# Substitutions in a helical minibinder against an ESAT-6-like protein

A tryptophan lies at the heart of this site, on a helical surface lined with leucine, isoleucine, methionine and other aromatic side chains. The target is an ESAT-6-like protein from Eubacteriales, and the binder is a 70-residue minibinder with two helices. All structures and binding outcomes here come from computation, not measurement.

Target sequence: MNIKVDLTQLGETIKVYDTAVNDIKTAFSDLDSAINTLKSTDWKSGASRQYFSTYDDSWKQNMIRQQEILEHLKSCLEYARTEYEAVYGKVNTLGQNI

Starting binder: SEEKLEKVEEAFDDFQDLVEELLDEIMESAGDDEEGDAAEVLDALSKTNVSEQQYQRKQLKKLLPAMEEE

In silico complex, binder last:
Amino acid sequence: MNIKVDLTQLGETIKVYDTAVNDIKTAFSDLDSAINTLKSTDWKSGASRQYFSTYDDSWKQNMIRQQEILEHLKSCLEYARTEYEAVYGKVNTLGQNI
Amino acid sequence: SEEKLEKVEEAFDDFQDLVEELLDEIMESAGDDEEGDAAEVLDALSKTNVSEQQYQRKQLKKLLPAMEEE
Repeated sequence: MNIKVDLTQLGETIKVYDTAVNDIKTAFSDLDSAINTLKSTDWKSGASRQYFSTYDDSWKQNMIRQQEILEHLKSCLEYARTEYEAVYGKVNTLGQNI
Repeated sequence: SEEKLEKVEEAFDDFQDLVEELLDEIMESAGDDEEGDAAEVLDALSKTNVSEQQYQRKQLKKLLPAMEEE
């Protein structure tokens, strides 16, 4: 396995992934704000309250769980990057000096 | 009220598009058998996101005619 090439691409992939996860979190926050605006201003009937309860108790919780899984995957990539950097440093030192 | 609903629909679209795009890219990158467990989880997340969001949007649309617009 050629670690040197993978380290450069891995770093760029982690950066893109981190940006995408943050954008997803922002979009979710914007959606939640829009829903809360409907809840607070216009939609106060019994049927509307049931809709917002399902949103808060089910869908919102599932999306939070999805975001947690995405964060975990990001952490796995960061851990792999750290392991590859440690190996790369050892190979470079040994190969060049002796 | 119509303006607020339009914002909600746009936010659903934006969120769905971003999640689906990222999950698709990850699943394409993970195409080997060694990542089969991760790919299975990502596929489940993608399907859950789509079906649950479509349900929420459909229920919201059904409420519009019954809502009192002021």

Each trial alters the running best, initially the starting binder, and is judged against it.

## Trial 1: Q53M

Binder Q53, in the second helix, only grazes target W59. The predicted binding call for Q53M is a gain, and the substitution is carried forward.

The binder shifts its pose, and the methionine settles against target M63. A flexible nonpolar side chain probably suits this hydrophobic patch better than an amide does.

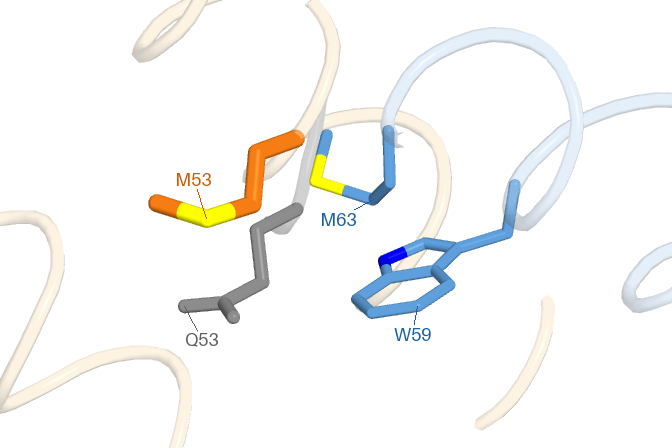
Q53M near target W59 and M63, with the old binder laid onto the new pose, the old side chain gray, the new one orange and target residues blue. The close-ups each come from a single predicted structure, whose polar contacts are dashed; the text follows the consensus of the predictions, so the two can differ.

## Trial 2: F15Y

Binder F15, in the first helix, nestles among target I24, A27, F28, W59 and M63. Against the target, the F15Y variant is predicted to perform better than the running best, and it takes over.

Tyrosine keeps those neighbours and adds hydrogen bonds to target Q66 and Q67. The likely benefit is that its hydroxyl reaches polar partners while the ring preserves the packing.

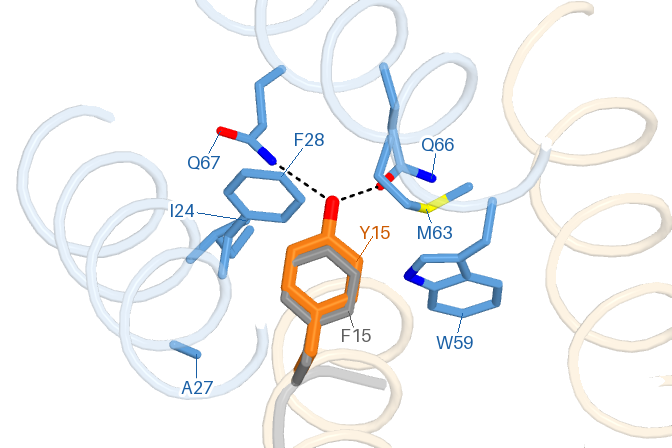
F15Y among target I24, A27, F28, W59, M63, Q66 and Q67.

## Trial 3: A38L

Binder A38, in the second helix, brushes target L73. The A38L variant, set against the running best, is a weaker predicted binder and is dropped.

Leucine finds no lasting partner, while binder M53 loses target W59 and binder Q56 loses its hydrogen bond to target N62. The added bulk may disturb how the helix sits.

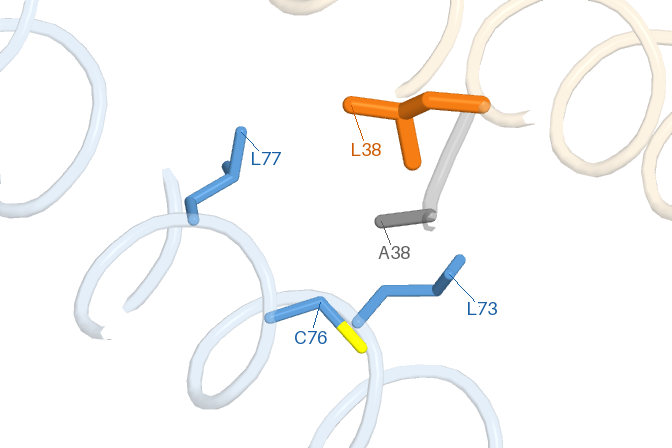
A38L beside target L73, C76 and L77.

## Trial 4: A66D

Binder A66, late in the second helix, makes marginal contact with target A47. The A66D mutant is expected to bind less avidly than the running best, so alanine stays.

Aspartate does not engage the target, and hydrogen bonds disappear between binder K4 and target T41 and between binder N49 and target Q66. Its lower helix propensity may contribute.

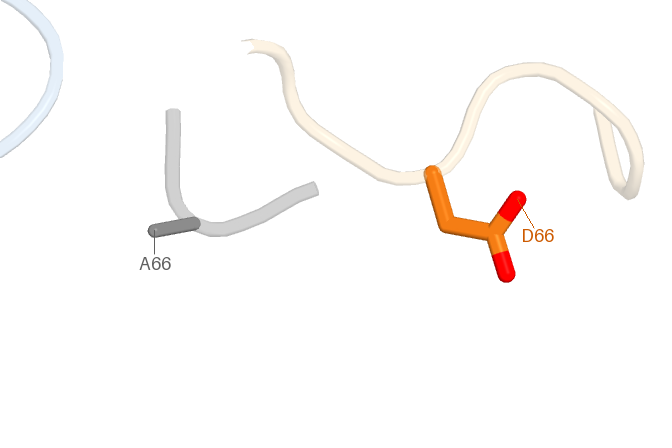
A66D with the old binder laid onto the new pose and no target residue close enough to draw.

## Trial 5: L63F

Binder L63, in the second helix, rests on target Q50 and Y51. Bottom line on L63F: much poorer predicted binding, and leucine is retained.

Phenylalanine touches the same residues, but binder F12 parts from target Y55 and W59. Accommodating the larger ring may cost packing elsewhere.

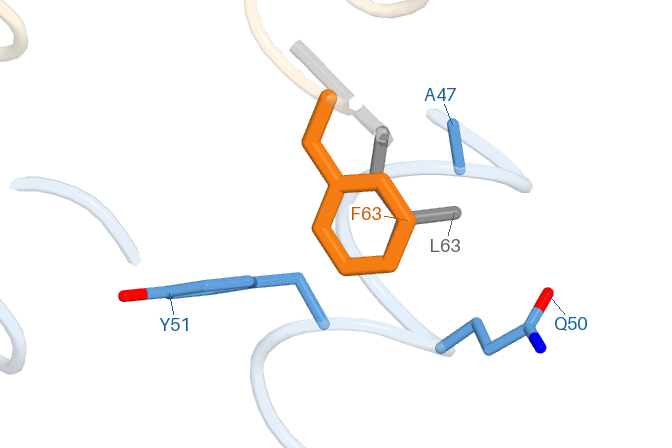
L63F beside target A47, Q50 and Y51.

## Trial 6: A11D

Binder A11, in the first helix, lies against target L31. The modelled complex with the A11D variant holds together far less tightly than that of the running best, and the variant is discarded.

Aspartate still meets target L31 but also comes up against target D30. Repulsion between like charges, along with the cost of placing a carboxylate against leucine, is the probable cause.

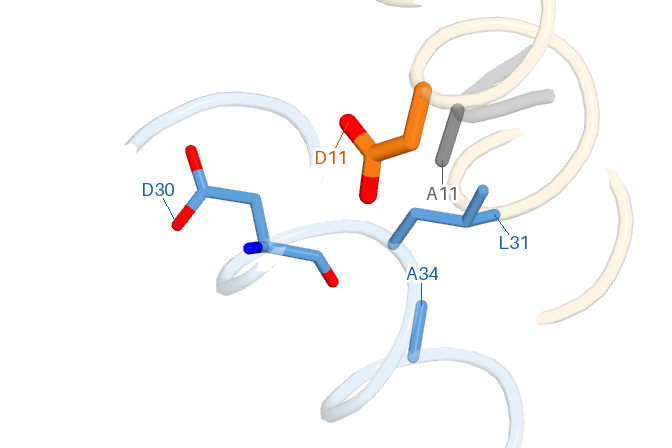
A11D near target D30, L31 and A34.

## Trial 7: D33I

Binder D33 sits in the loop between the helices, with no persistent target partner. The computed binding call for D33I is a large loss, so the running best is unchanged.

Isoleucine finds no partner either. Binder N49 and Q56 lose hydrogen bonds to target Q66 and N62, respectively, and binder M53 leaves target W59. Local contacts do not explain these distant changes.

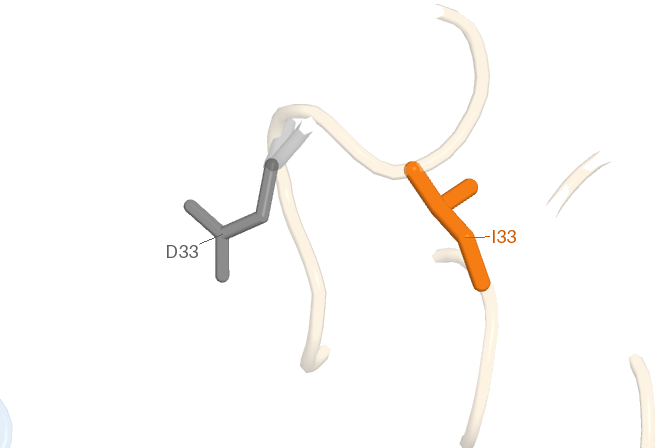
D33I with the old binder laid onto the new pose and no target residue within drawing range.

## Trial 8: E52Q

Binder E52, in the second helix, has no stable target contact in the running best. Against the target, the E52Q variant performs worse in the prediction and is set aside.

The pose shifts, with glutamine hydrogen bonding to target S58 and touching W59. Binder Y15, however, loses its packing with target W59 and its hydrogen bond to target Q67. The new contacts apparently do not repay what the rearrangement costs.

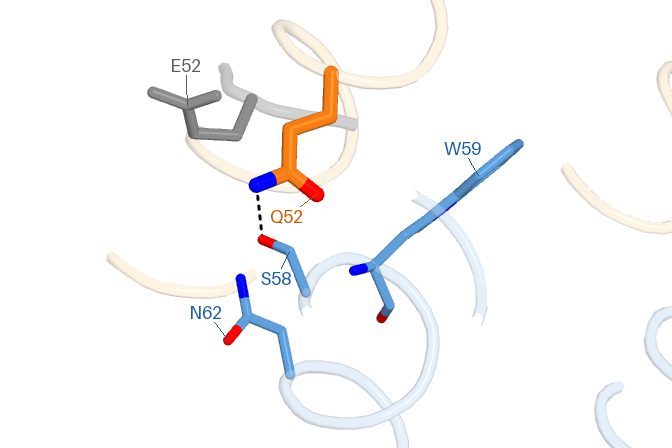
E52Q near target S58, W59 and N62, with the old binder laid onto the new pose.

## Trial 9: L60V

Binder L60, in the second helix, leans on target Y51 and T54. Set against the running best, the L60V variant is predicted to be a much weaker binder and is not kept.

Valine holds target Y51 and trades T54 for W59, while binder Y15 again loses target W59 and Q67. A shorter, beta-branched side chain probably fits less well and is also less favorable in a helix.

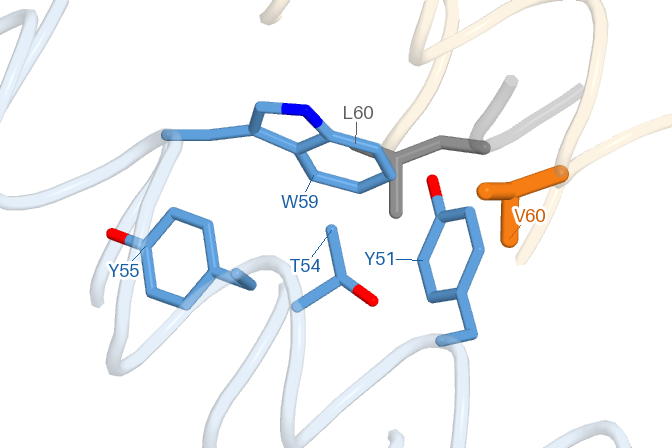
L60V among target Y51, T54, Y55 and W59.

## Trial 10: Y15I/L22H

In the first helix, binder Y15 contacts target I24, A27, F28, W59 and M63 and hydrogen bonds to Q66 and Q67. Binder L22 lies against target Y17, A20, I24 and L70. The Y15I/L22H mutant is expected to bind more avidly than the running best, and both substitutions are carried forward.

Isoleucine retains target A27, F28, W59 and M63 but gives up I24 and the hydrogen bonds, which are evidently dispensable in this combination. Histidine meets target T19, A20 and D23, hydrogen bonding to the aspartate. New hydrogen bonds also link binder S29 to target T13, binder S46 to target Q66, and binder N49 to the backbone of target N62.

Preserved hydrophobic packing with redistributed polar contacts may explain the gain, but neither substitution can be credited alone.

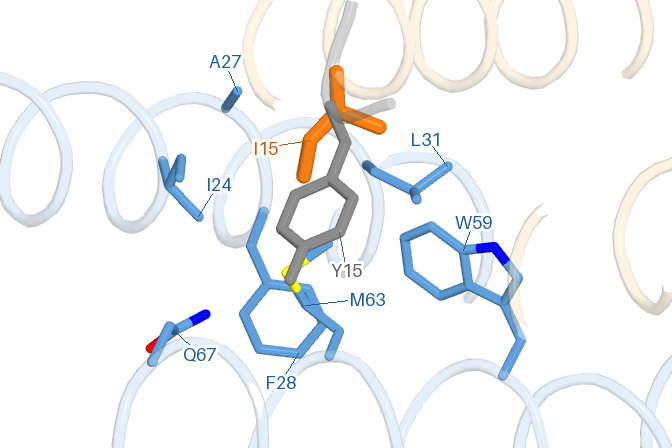
Y15I among target I24, A27, F28, L31, W59, M63 and Q67.

## Trial 11: S1V

Binder S1, at the amino terminus, skims target L38, T41 and W43. Bottom line on S1V: predicted binding is far poorer, and serine remains.

Valine sits against target T41 and W43, but hydrogen bonds from binder K4 to target T41 and from binder S29 to target T13 vanish. The branched side chain may interfere with the nearby lysine's hold.

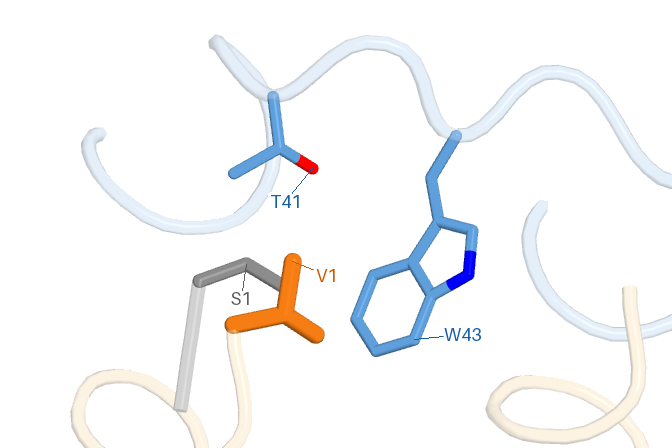
S1V beside target T41 and W43.

## Trial 12: L5M

Binder L5, early in the first helix, touches target L38. The modelled complex with the L5M variant is about as tight as that of the running best, which stays in place.

Methionine keeps target L38 and also reaches W43. The extra contact may be offset by the cost of ordering a more flexible chain.

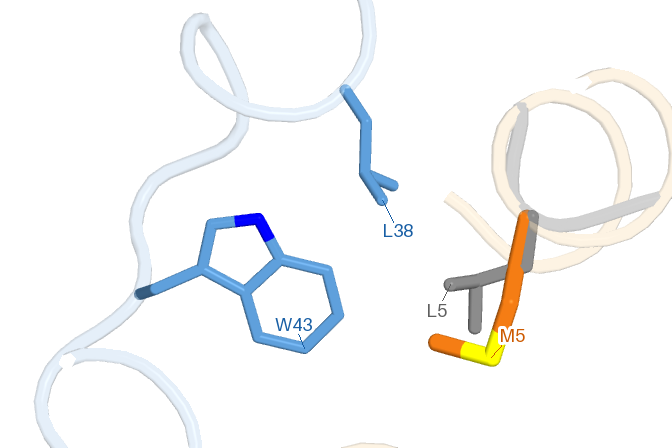
L5M beside target L38 and W43.

## Trial 13: M53K

Binder M53 is now surrounded by target W59, N62, M63 and Q66. The predicted binding call for M53K is a large loss, and methionine is kept.

The variant cannot be placed reliably on the target, so its contacts are unknown. Since methionine also outperforms glutamine here, the position likely favors a nonpolar side chain and penalizes a buried charge.

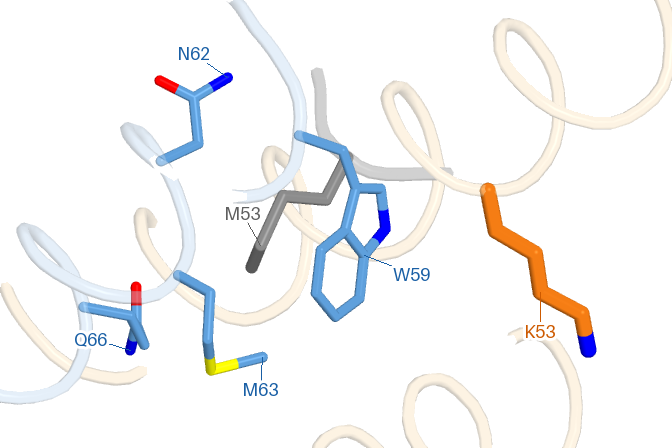
M53K laid onto the earlier design's pose, near target W59, N62, M63 and Q66.

## Trial 14: E70D

Binder E70, at the carboxyl terminus, contacts target W43 and S45, hydrogen bonding to the serine's side chain and to the backbone of target K44 and S45. Against the target, the E70D variant is computed to perform roughly on par with the running best and is not adopted.

Aspartate reproduces these interactions. The chain end is probably flexible enough to position either carboxylate.

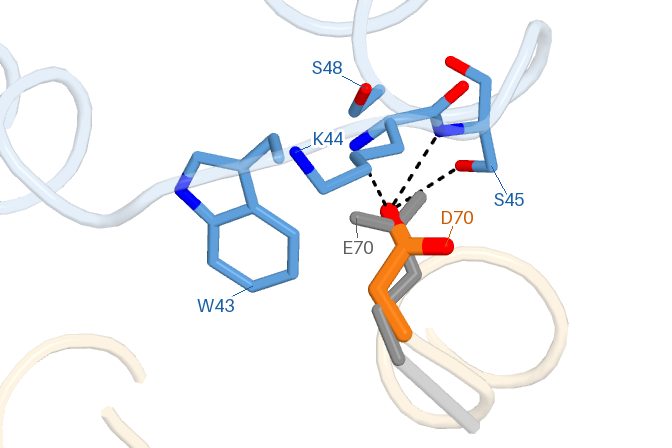
E70D near target W43, K44, S45 and S48.

## Trial 15: D33I

Binder D33 still lacks a regular target partner in the running best, which now includes Y15I/L22H. The D33I variant, set against that design, is a stronger predicted binder and is carried forward.

This time isoleucine lies against target Q9 and L10, and binder S29 gains a backbone hydrogen bond to target Q9. The contrast with trial 7 suggests that Y15I/L22H seats the end of the first helix so that the loop can reach this surface.

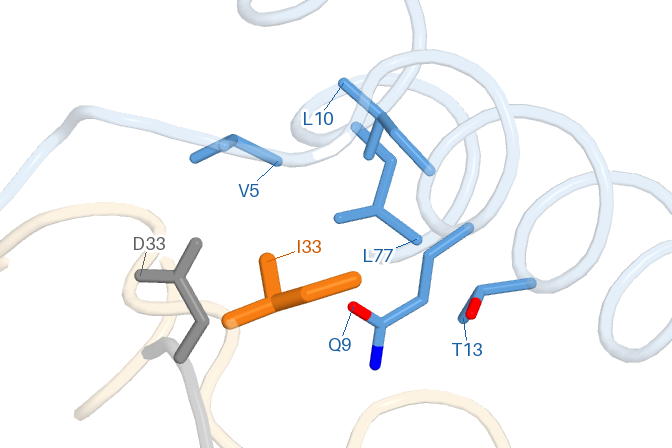
D33I among target V5, Q9, L10, T13 and L77.

## Trial 16: T48E

Binder T48, in the second helix, makes no sustained contact with the target. The T48E mutant is expected to bind much as the running best does, so threonine stays.

Glutamate likewise remains unengaged, consistent with a position facing solvent.

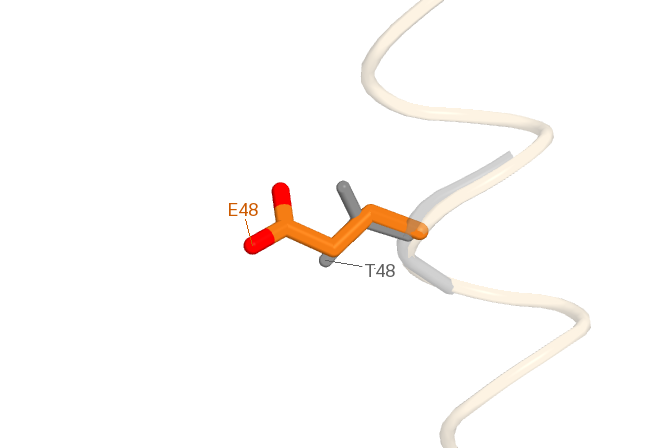
T48E, with no target residue near enough to draw.

## The design with F15I/L22H/D33I/Q53M

The overall best is the design from trial 15. It is predicted to bind far better than the starting binder, and its interface is modelled with confidence.

Final binder: SEEKLEKVEEAFDDIQDLVEEHLDEIMESAGDIEEGDAAEVLDALSKTNVSEMQYQRKQLKKLLPAMEEE

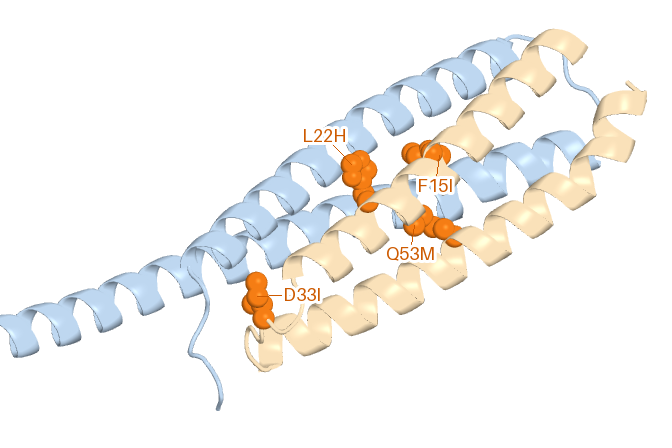
The whole final complex, with the target pale blue, the binder pale orange and side chains that differ from the start as orange spheres.

## What this target wants from a binder

The predictions favor a hydrophobic center around target W59 and M63, supplied by binder F12, I15 and M53. Position 53 does best with methionine among the residues tried, while position 15 accommodates an aromatic ring or, alongside H22, isoleucine. Small, uncharged binder A11 suits target L31, and leucines at binder 60 and 63 suit target Y51.

Around this center, the favored design places hydrogen-bonding side chains: binder K4, H22 and S29 meet target T41, D23 and T13, respectively, and binder S46, N49 and Q56 engage the area of target N62 and Q66. Either acidic residue at binder 70 serves the target loop at K44 and S45. Isoleucine at binder 33 helps only in the background where it reaches target Q9 and L10.

The predictions disfavor an acid facing target D30, lysine at binder 53, aspartate at 66, glutamine at 52, valine at 60, and the bulkier residues tried at 1, 38 and 63. They favor substitutions that suit the interface as a whole, since a new local contact can come at the expense of packing or hydrogen bonds elsewhere.